Mutations in a nanobody designed against the flagellar protein FliS

Target, FliS from Veillonellaceae: MTGQLQRNRSVSKDTERRKAMNTMYDAVMKMEQLLGVYERLIDDLAGYMKENGIDYTNDDSVHPAIMLYSEAGRIYSRLLRTRKMEDLLRMEGEYNLMNGMVNEMKAGAWANLSGEDVSRKVM

Starting nanobody: EVQLVESGGGLVQTGGSLRLSCTASGSIFGFPYMGWYRQVPGTQYELVAGIALVGEIDYEDSVKGRFTISRDNAKNTLYLQMNSLKPEDTGMYYCAGIRGGRRLTSWGQGTQVTVSS

Folding the sequences together gives this model.
């Protein structure tokens, strides 16, 4: 949504206000993009766990998918409270790493990792 | 959809304690992250305390050491123990779960906490 600008202001002030609006708009768009990709990642993990009979109500052990699911939710919570483009760009990097880890786990690359090794990778 | 109901709020004097409860209509173990949020009139919501599915816990700096989040999966209940309460802690407290998909987190109706001087 574009803000309303006062046309009777100086060109320099109008330019500064337009830059501030564009910066805010860019950050909102980036946040919405990241919320979308994390939502899909969370849904994908939930589906994967359902399809593979992974029961997150079981306290005996924590499957890597459960750990990734849990961490994705924690990051999503932090994303909801993030406003600065600099921080959002860091969180985009976090998404890329998380998505890669999900793909590795699904491909069986984590089959022989200990719970400590999984925790170290995810957290 | 899981529904959340908060309870345990009330009026308490400075230095007092309250325990908030958030009871879910279904398993809370399905949320990758749950938390307590508060709104002081005229302010935005802020996370007070959150707990991830695997047990990692986050606290807002102003409540660290005074508040404790916990959960009882058998009772589908999330708790917030609030000790050493201050007037600044006054507000409406909400329990919310983070969900994937196109929607915001599930929220309860809130429970009022009022801390008198």
């Amino acid at each position: 949504m574009t803000g309303q600008l006062q046309r009777n202001r100086s060109v320099s002030k109008d330019t500064e206000r337009r830059k501030a609006m564009n910066t805010m708009y860019d950050a909102v768009m980036k946040m919405e993009q990241l919320l979308g990709v994390y939502e899909r990642l969370i849904d994908d993990l939930a589906g994967y766990m359902k399809e593979n009979g992974i029961d997150y109500t079981n306290d005996d052990s924590v499957h890597p998918a459960i750990m990734l699911y849990s961490e994705a939710g924690r990051i999503y919570s932090r994303l909801l409270r993030t406003r600065k483009m600099e921080d959002l760009l860091r969180m985009e990097g976090e998404y890329n790493l998380m998505n890669g880890m999900v793909n590795e786990m699904k491909a069986g690359a984590w089959a022989n990792l200990s719970g400590e090794d999984v925790s170290r990778k995810v957290m | 959809e899981v529904q959340l109901v908060e309870s345990g709020g009330g009026l308490v004097q400075t230095g007092g304690s309250l325990r908030l409860s958030c009871t879910a209509s279904g398993s809370i173990f399905g949320f990758p992250y749950m938390g307590w949020y508060r709104q002081v009139p005229g302010t935005q919501y802020e996370l007070v305390a959150g707990i991830a599915l695997v047990g990692e816990i986050d606290y807002e700096d102003s409540v660290k050491g005074r508040f404790t989040i916990s959960r009882d999966n058998a009772k589908n209940t999330l708790y917030l123990q609030m000790n050493s309460l201050k007037p600044e802690d006054t507000g409406m407290y909400y329990c919310a779960g983070i969900r994937g998909g196109r929607r915001l987190t599930s929220w309860g109706q809130g429970t009022q906490v009022t801390v008198s001087s």

Residues are numbered sequentially along each chain, not by an antibody scheme. The site was a mostly helical surface of FliS, including I66, Y69, S70, G73, R74, Y76 and S77, with Y56 on a loop. The nanobody met it mainly through CDR1 and CDR2. All structures and binding effects here were computed, and experiments might show otherwise.

With L53I in CDR2, predicted binding came out about equal to that of the starting design. The leucine had lain against target Y56, I66, Y69 and S70, with a backbone hydrogen bond to S70. Isoleucine gave up I66 and that bond but kept the other contacts, which apparently sufficed.

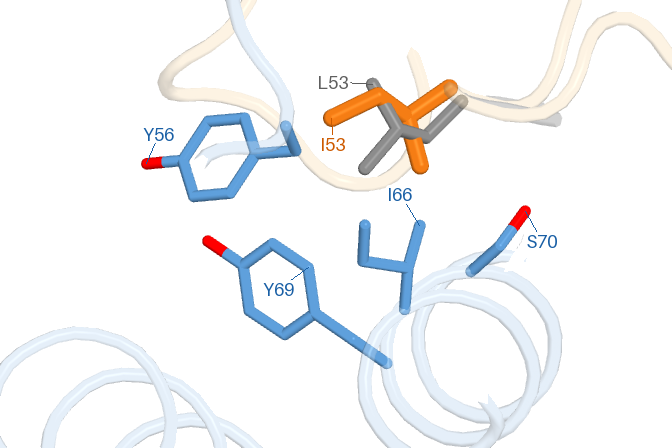
L53I beside target Y56, I66, Y69 and S70, with the old side chain gray, the new one orange and target residues blue. The close-ups each come from a single predicted structure, whose polar contacts are dashed; the description keeps to bonds found in a majority of the models.

For G101K in CDR3, binding probably persisted unchanged. The glycine had only grazed target E39 and D43. Lysine grazed D43 and formed no salt bridge despite its complementary charge.

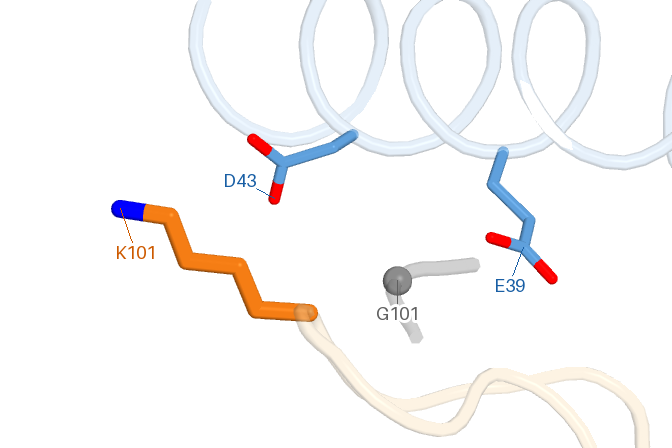
G101K near target E39 and D43.

The L53M variant was set against the starting design, and its modelled binding was indistinguishable. Methionine, flexible and hydrophobic, kept all the leucine's contacts and added a backbone hydrogen bond to target Y56. Elsewhere, binder I98 lost touch with target S77.

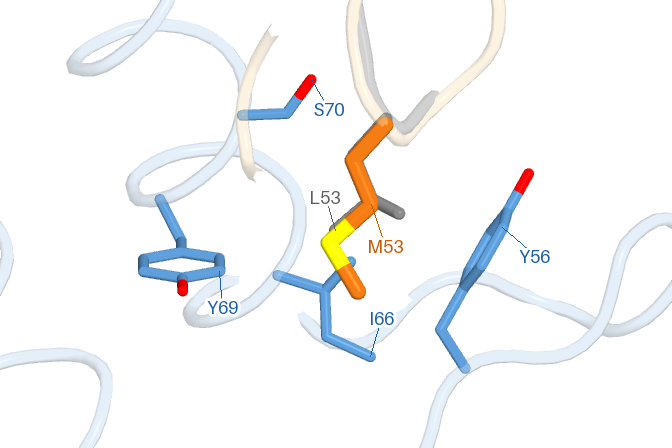
L53M with target Y56, I66, Y69 and S70.

When V54F was introduced in CDR2, predicted affinity fell sharply. The valine had rested against target I66, M67 and S70, its backbone hydrogen-bonded to S70. The variant could not be placed reliably, suggesting too little room for an aromatic ring.

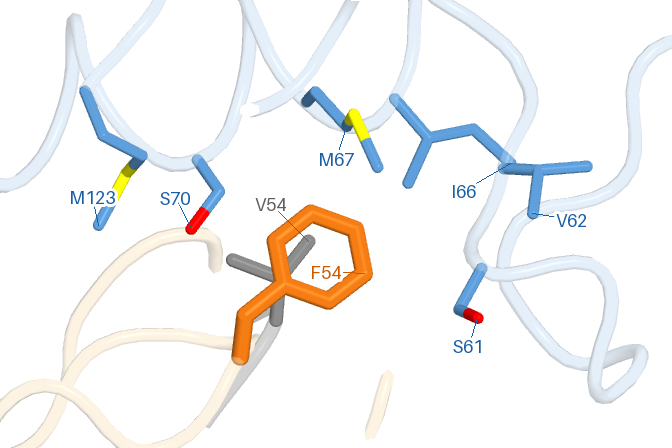
V54F among target S61, V62, I66, M67, S70 and M123.

With L53Y, computed binding came out far weaker. Tyrosine kept I66 and the backbone bond to S70 and hydrogen-bonded to the backbone of target N58, but no longer touched Y56 or Y69. The binder's V54 also lost target I66, its I98 lost S77, and its E56 lost a salt bridge to R74. The ring may have been too large to sit where leucine had.

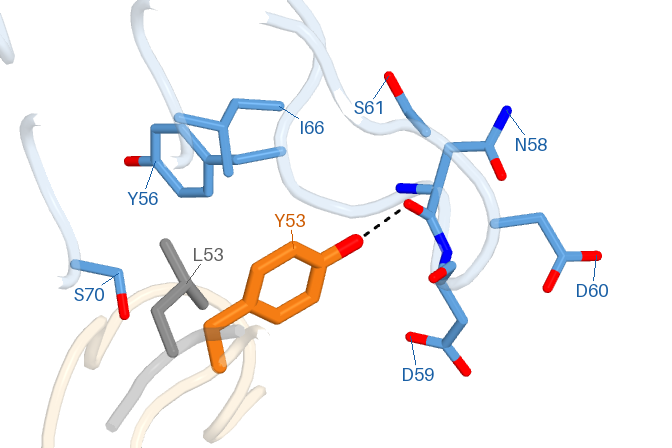
L53Y with target Y56, N58, I66, S70 and neighboring residues.

For S27T/F29M/P32V/E56D, binding probably deteriorated greatly. In CDR1, S27 had made no consistent contact, F29 had leaned on target Y56 and T57, and P32 on Y69 and G73. In CDR2, E56 had touched target M123 and paired with R74. No dependable complex emerged, and the loss could not be assigned to one mutation.

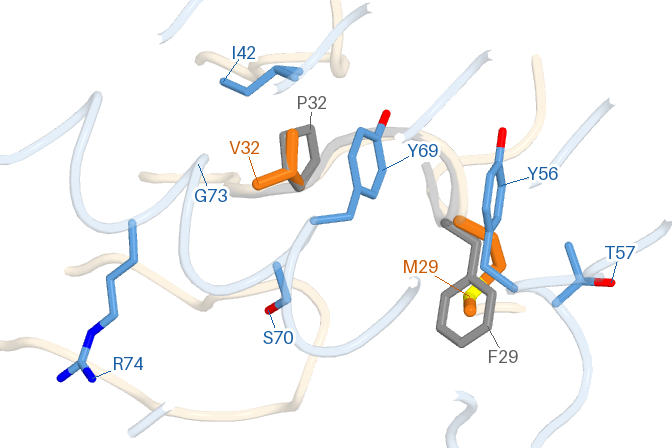
P32V and F29M laid onto the earlier design's pose, near target Y56, T57, Y69 and G73.

Set against the starting design, G101S was indistinguishable in modelled binding. Serine brushed target E39 where glycine had brushed both E39 and D43, consistent with a position at the edge of the interface.

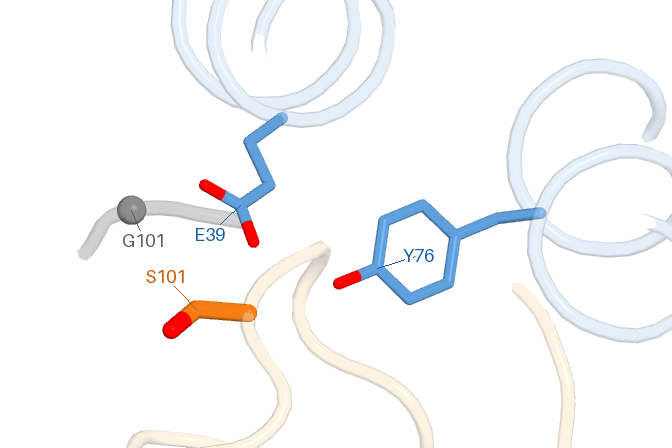
G101S near target E39 and Y76, with the old binder laid onto the new pose.

With F29I/Y33F/A52Y/G101R, predicted affinity dropped steeply. The mutations replaced the ring lying on target Y56 and T57, removed the hydroxyl from the tyrosine covering G73, R74 and S77, put bulk beside S70, and added a charge near E39 and D43. The binding mode became uncertain. Crowding at S70 was one possible cause among several.

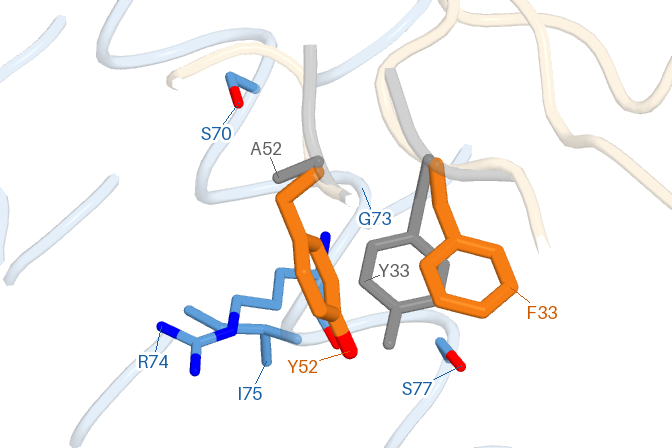
Y33F and A52Y laid onto the earlier design's pose, with target S70, G73, R74, I75 and S77.

With G30R in CDR1, predicted binding came out stronger, and this variant became the best design so far. Arginine made the same backbone hydrogen bond to target Y69 as glycine and no new contact, so the contacts did not explain the gain. Replacing a flexible glycine may have steadied the loop.

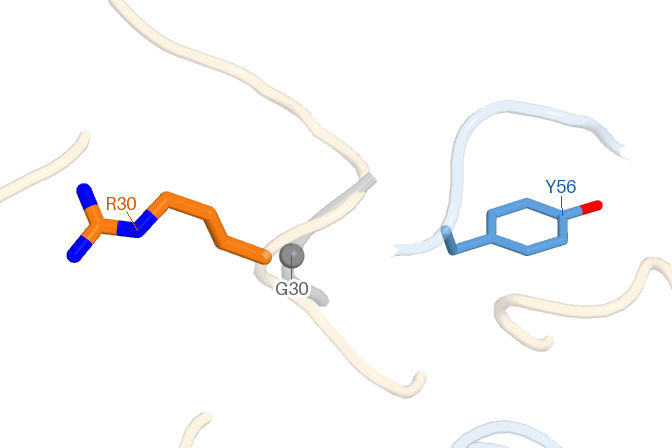
G30R near target Y56.

For P32F/Y33M/A52Q/R103A, made on the G30R design, binding probably deteriorated greatly. The nanobody adopted a different pose. Binder residue 32 left target Y69 and G73 for V62, and residue 33 lost G73, R74 and S77. Alanine at 103 gave up the arginine's salt bridge to target E32 and its contact with Y76. Q52 touched target E71 and hydrogen-bonded to R74, whereas alanine had only skimmed S70 and R74, but this evidently did not compensate.

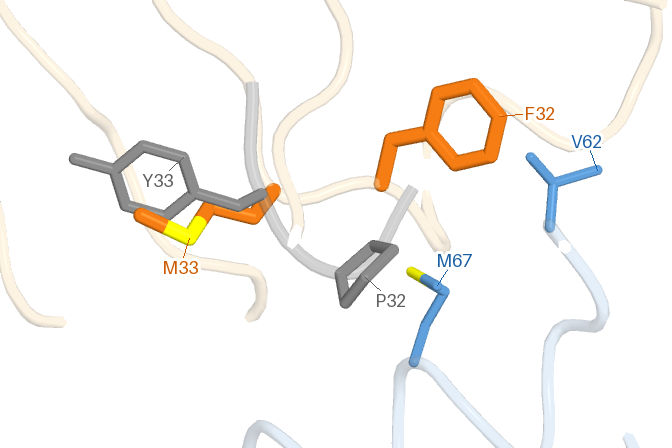
P32F and Y33M near target V62 and M67, with the old binder laid onto the new pose.

E56D was set against the best design so far, and its modelled binding was inferior. The shorter aspartate kept both the contact and the salt bridge with target R74 but no longer reached M123.

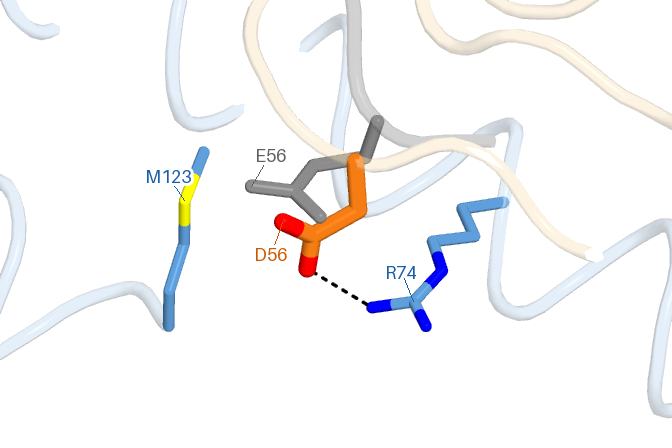
E56D with target R74 and M123.

When E56T was introduced instead, predicted affinity rose, and the mutation was carried forward with G30R. Threonine lay against target R74 with neither the salt bridge nor the M123 contact, so losing M123 could not by itself explain the aspartate result. Binder D58 already paired with R74, and a second acid there may have cost more in desolvation and repulsion than it returned.

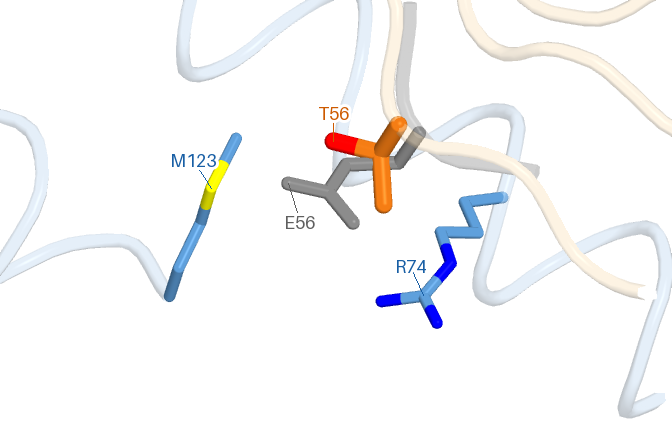
E56T with target R74 and M123.

With P32A, computed binding came out far weaker than for the G30R/E56T design. Alanine still touched target Y69 but not G73, and binder G100 gained a backbone hydrogen bond to Y69. In this setting, the proline ring may have been needed to cover the helix at G73 or to shape CDR1.

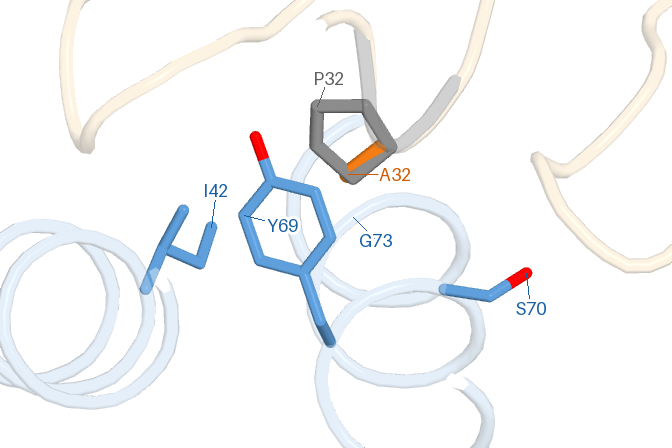
P32A with target I42, Y69, S70 and G73.

For P32A/V54A/L104P/T105R, binding probably improved, and this became the best design so far. A32 again touched only target Y69, and binder G100 again bonded to it. A54 kept the backbone bond to S70 but shed the valine's packing against I66, M67 and S70. In CDR3, residue 104 exchanged target L80 for E39, while R105 lay against Y76 and L80, where threonine had made no lasting contact. Arginine's long side chain can suit such aromatic and aliphatic surfaces. Since P32A alone had been harmful, the other mutations apparently offset it, though none was tested singly.

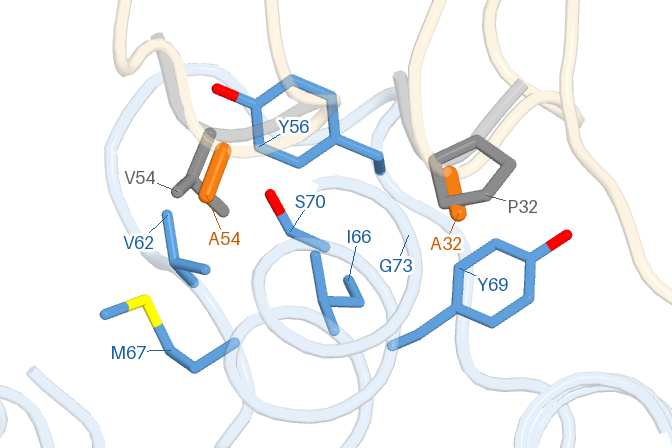
V54A and P32A with target I66, M67, Y69, S70, G73 and neighboring residues.

Set against this new design, F29W/Y33F/A52P/G100R was far inferior in modelled binding. Beforehand, binder F29 had contacted target Y56, Y33 had covered G73, R74 and S77, A52 had rested on S70, and G100 had bonded to Y69. No trustworthy pose was obtained. Added bulk or altered loop geometry could have been responsible, but the effects were not separable.

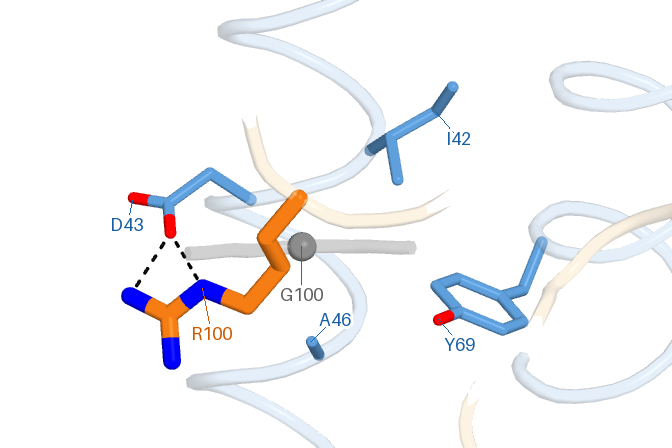
G100R with target I42, D43, A46 and Y69.

When F31I was introduced in CDR1, predicted affinity fell sharply. Both side chains only skimmed target Y69, yet the hydrogen bonds from binder framework residue Y37 to target S77 and from binder G100 to Y69 disappeared. The phenylalanine may therefore have supported the binding loops from within.

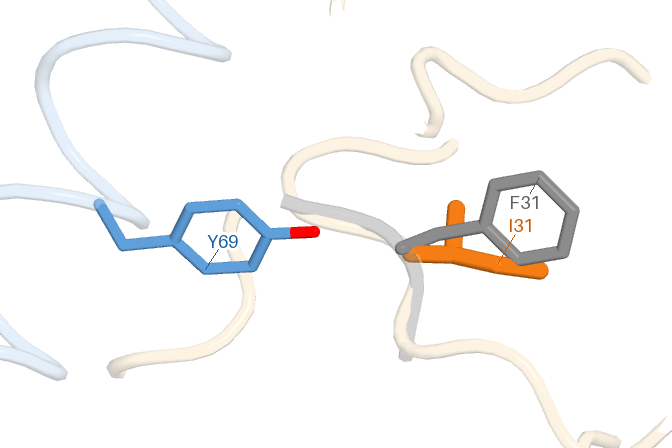
F31I beside target Y69.

With L53T, computed binding came out far weaker. The small, polar threonine kept its contact and backbone bond with target S70 but lost Y56, I66 and Y69, while binder F29 regained target T57. Like tyrosine, and unlike isoleucine or methionine, it failed to touch Y56 and Y69, which suggested that these were the important partners.

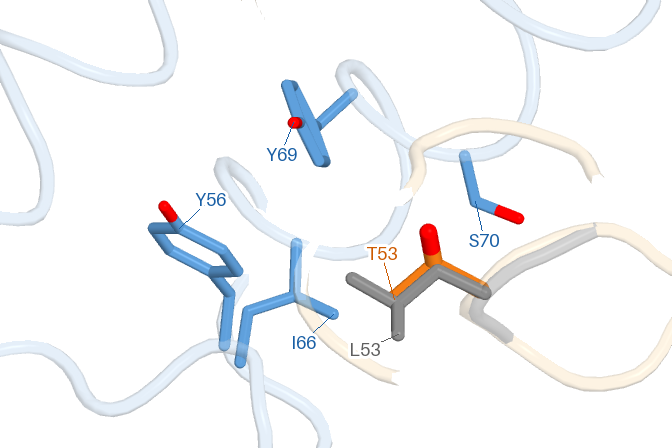
L53T with target Y56, I66, Y69 and S70.

For G101E, binding probably deteriorated. In the best design so far, the glycine made a backbone hydrogen bond to target D43, and glutamate preserved it. Repulsion from that acidic residue was a plausible cause, consistent with the earlier tolerance of lysine and serine.

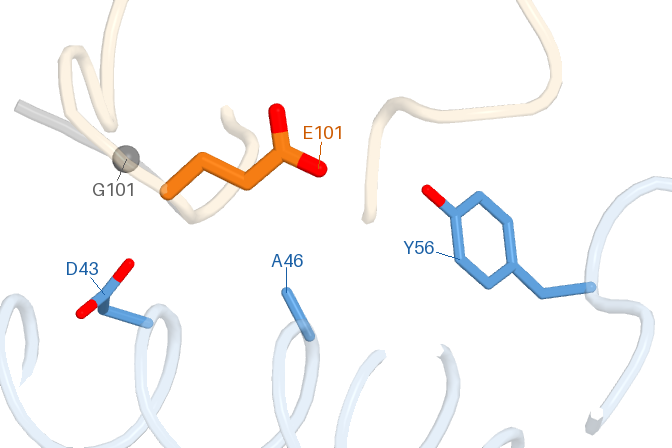
G101E with target D43, A46 and Y56.

A52I was set against the best design so far, and its modelled binding was far inferior. The alanine had sat directly against target S70, and with isoleucine no convincing complex was found. The space was probably too tight for a larger residue, in keeping with the poor results of the combinations carrying tyrosine, glutamine or proline there.

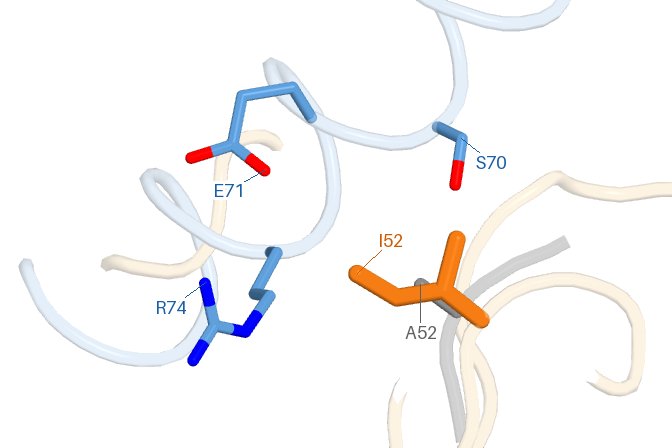
A52I laid onto the earlier design's pose, with target S70, E71 and R74.

The best design overall was G30R/P32A/V54A/E56T/L104P/T105R. It had a confidently modelled interface and was predicted to bind far better than the starting nanobody.

Final sequence: EVQLVESGGGLVQTGGSLRLSCTASGSIFRFAYMGWYRQVPGTQYELVAGIALAGTIDYEDSVKGRFTISRDNAKNTLYLQMNSLKPEDTGMYYCAGIRGGRRPRSWGQGTQVTVSS

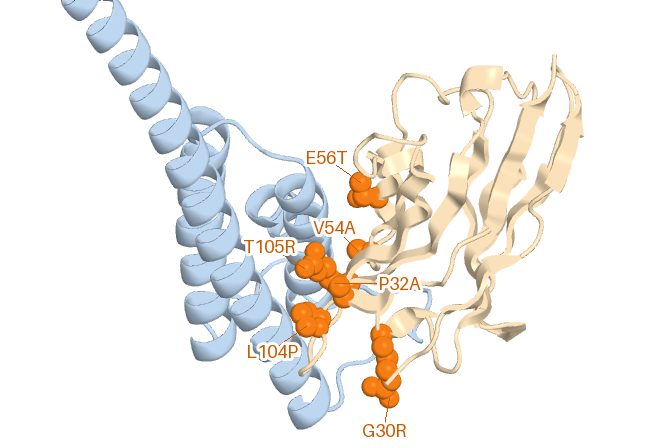
The final complex, with the target pale blue, the binder pale orange and side chains that differ from the start as orange spheres.

Overall, the predictions favored a binder fitted closely along the target helix from I66 to S77. Binder position 53 needed a medium-sized, nonaromatic hydrophobic residue (leucine, isoleucine or methionine) touching target Y56 and Y69. On either side of it, small residues were favored against S70: alanine at 52, and valine or alanine at 54. At target R74, neutral T56 alongside the salt bridge from binder D58 did better than paired acids. In CDR1, the predictions favored arginine at 30 and phenylalanine at 31. Binder F29 on target Y56 and Y33 across G73, R74 and S77 were retained, though neither was mutated alone. CDR3 covered target Y76, S77 and L80 through I98 and R105, and made backbone bonds to Y69 and D43 through G100 and G101. The changes to avoid, on these predictions, were bulk at binder positions 52 and 54, tyrosine or threonine at 53, isoleucine at 31, aspartate at 56, glutamate at 101, and P32A without its accompanying mutations.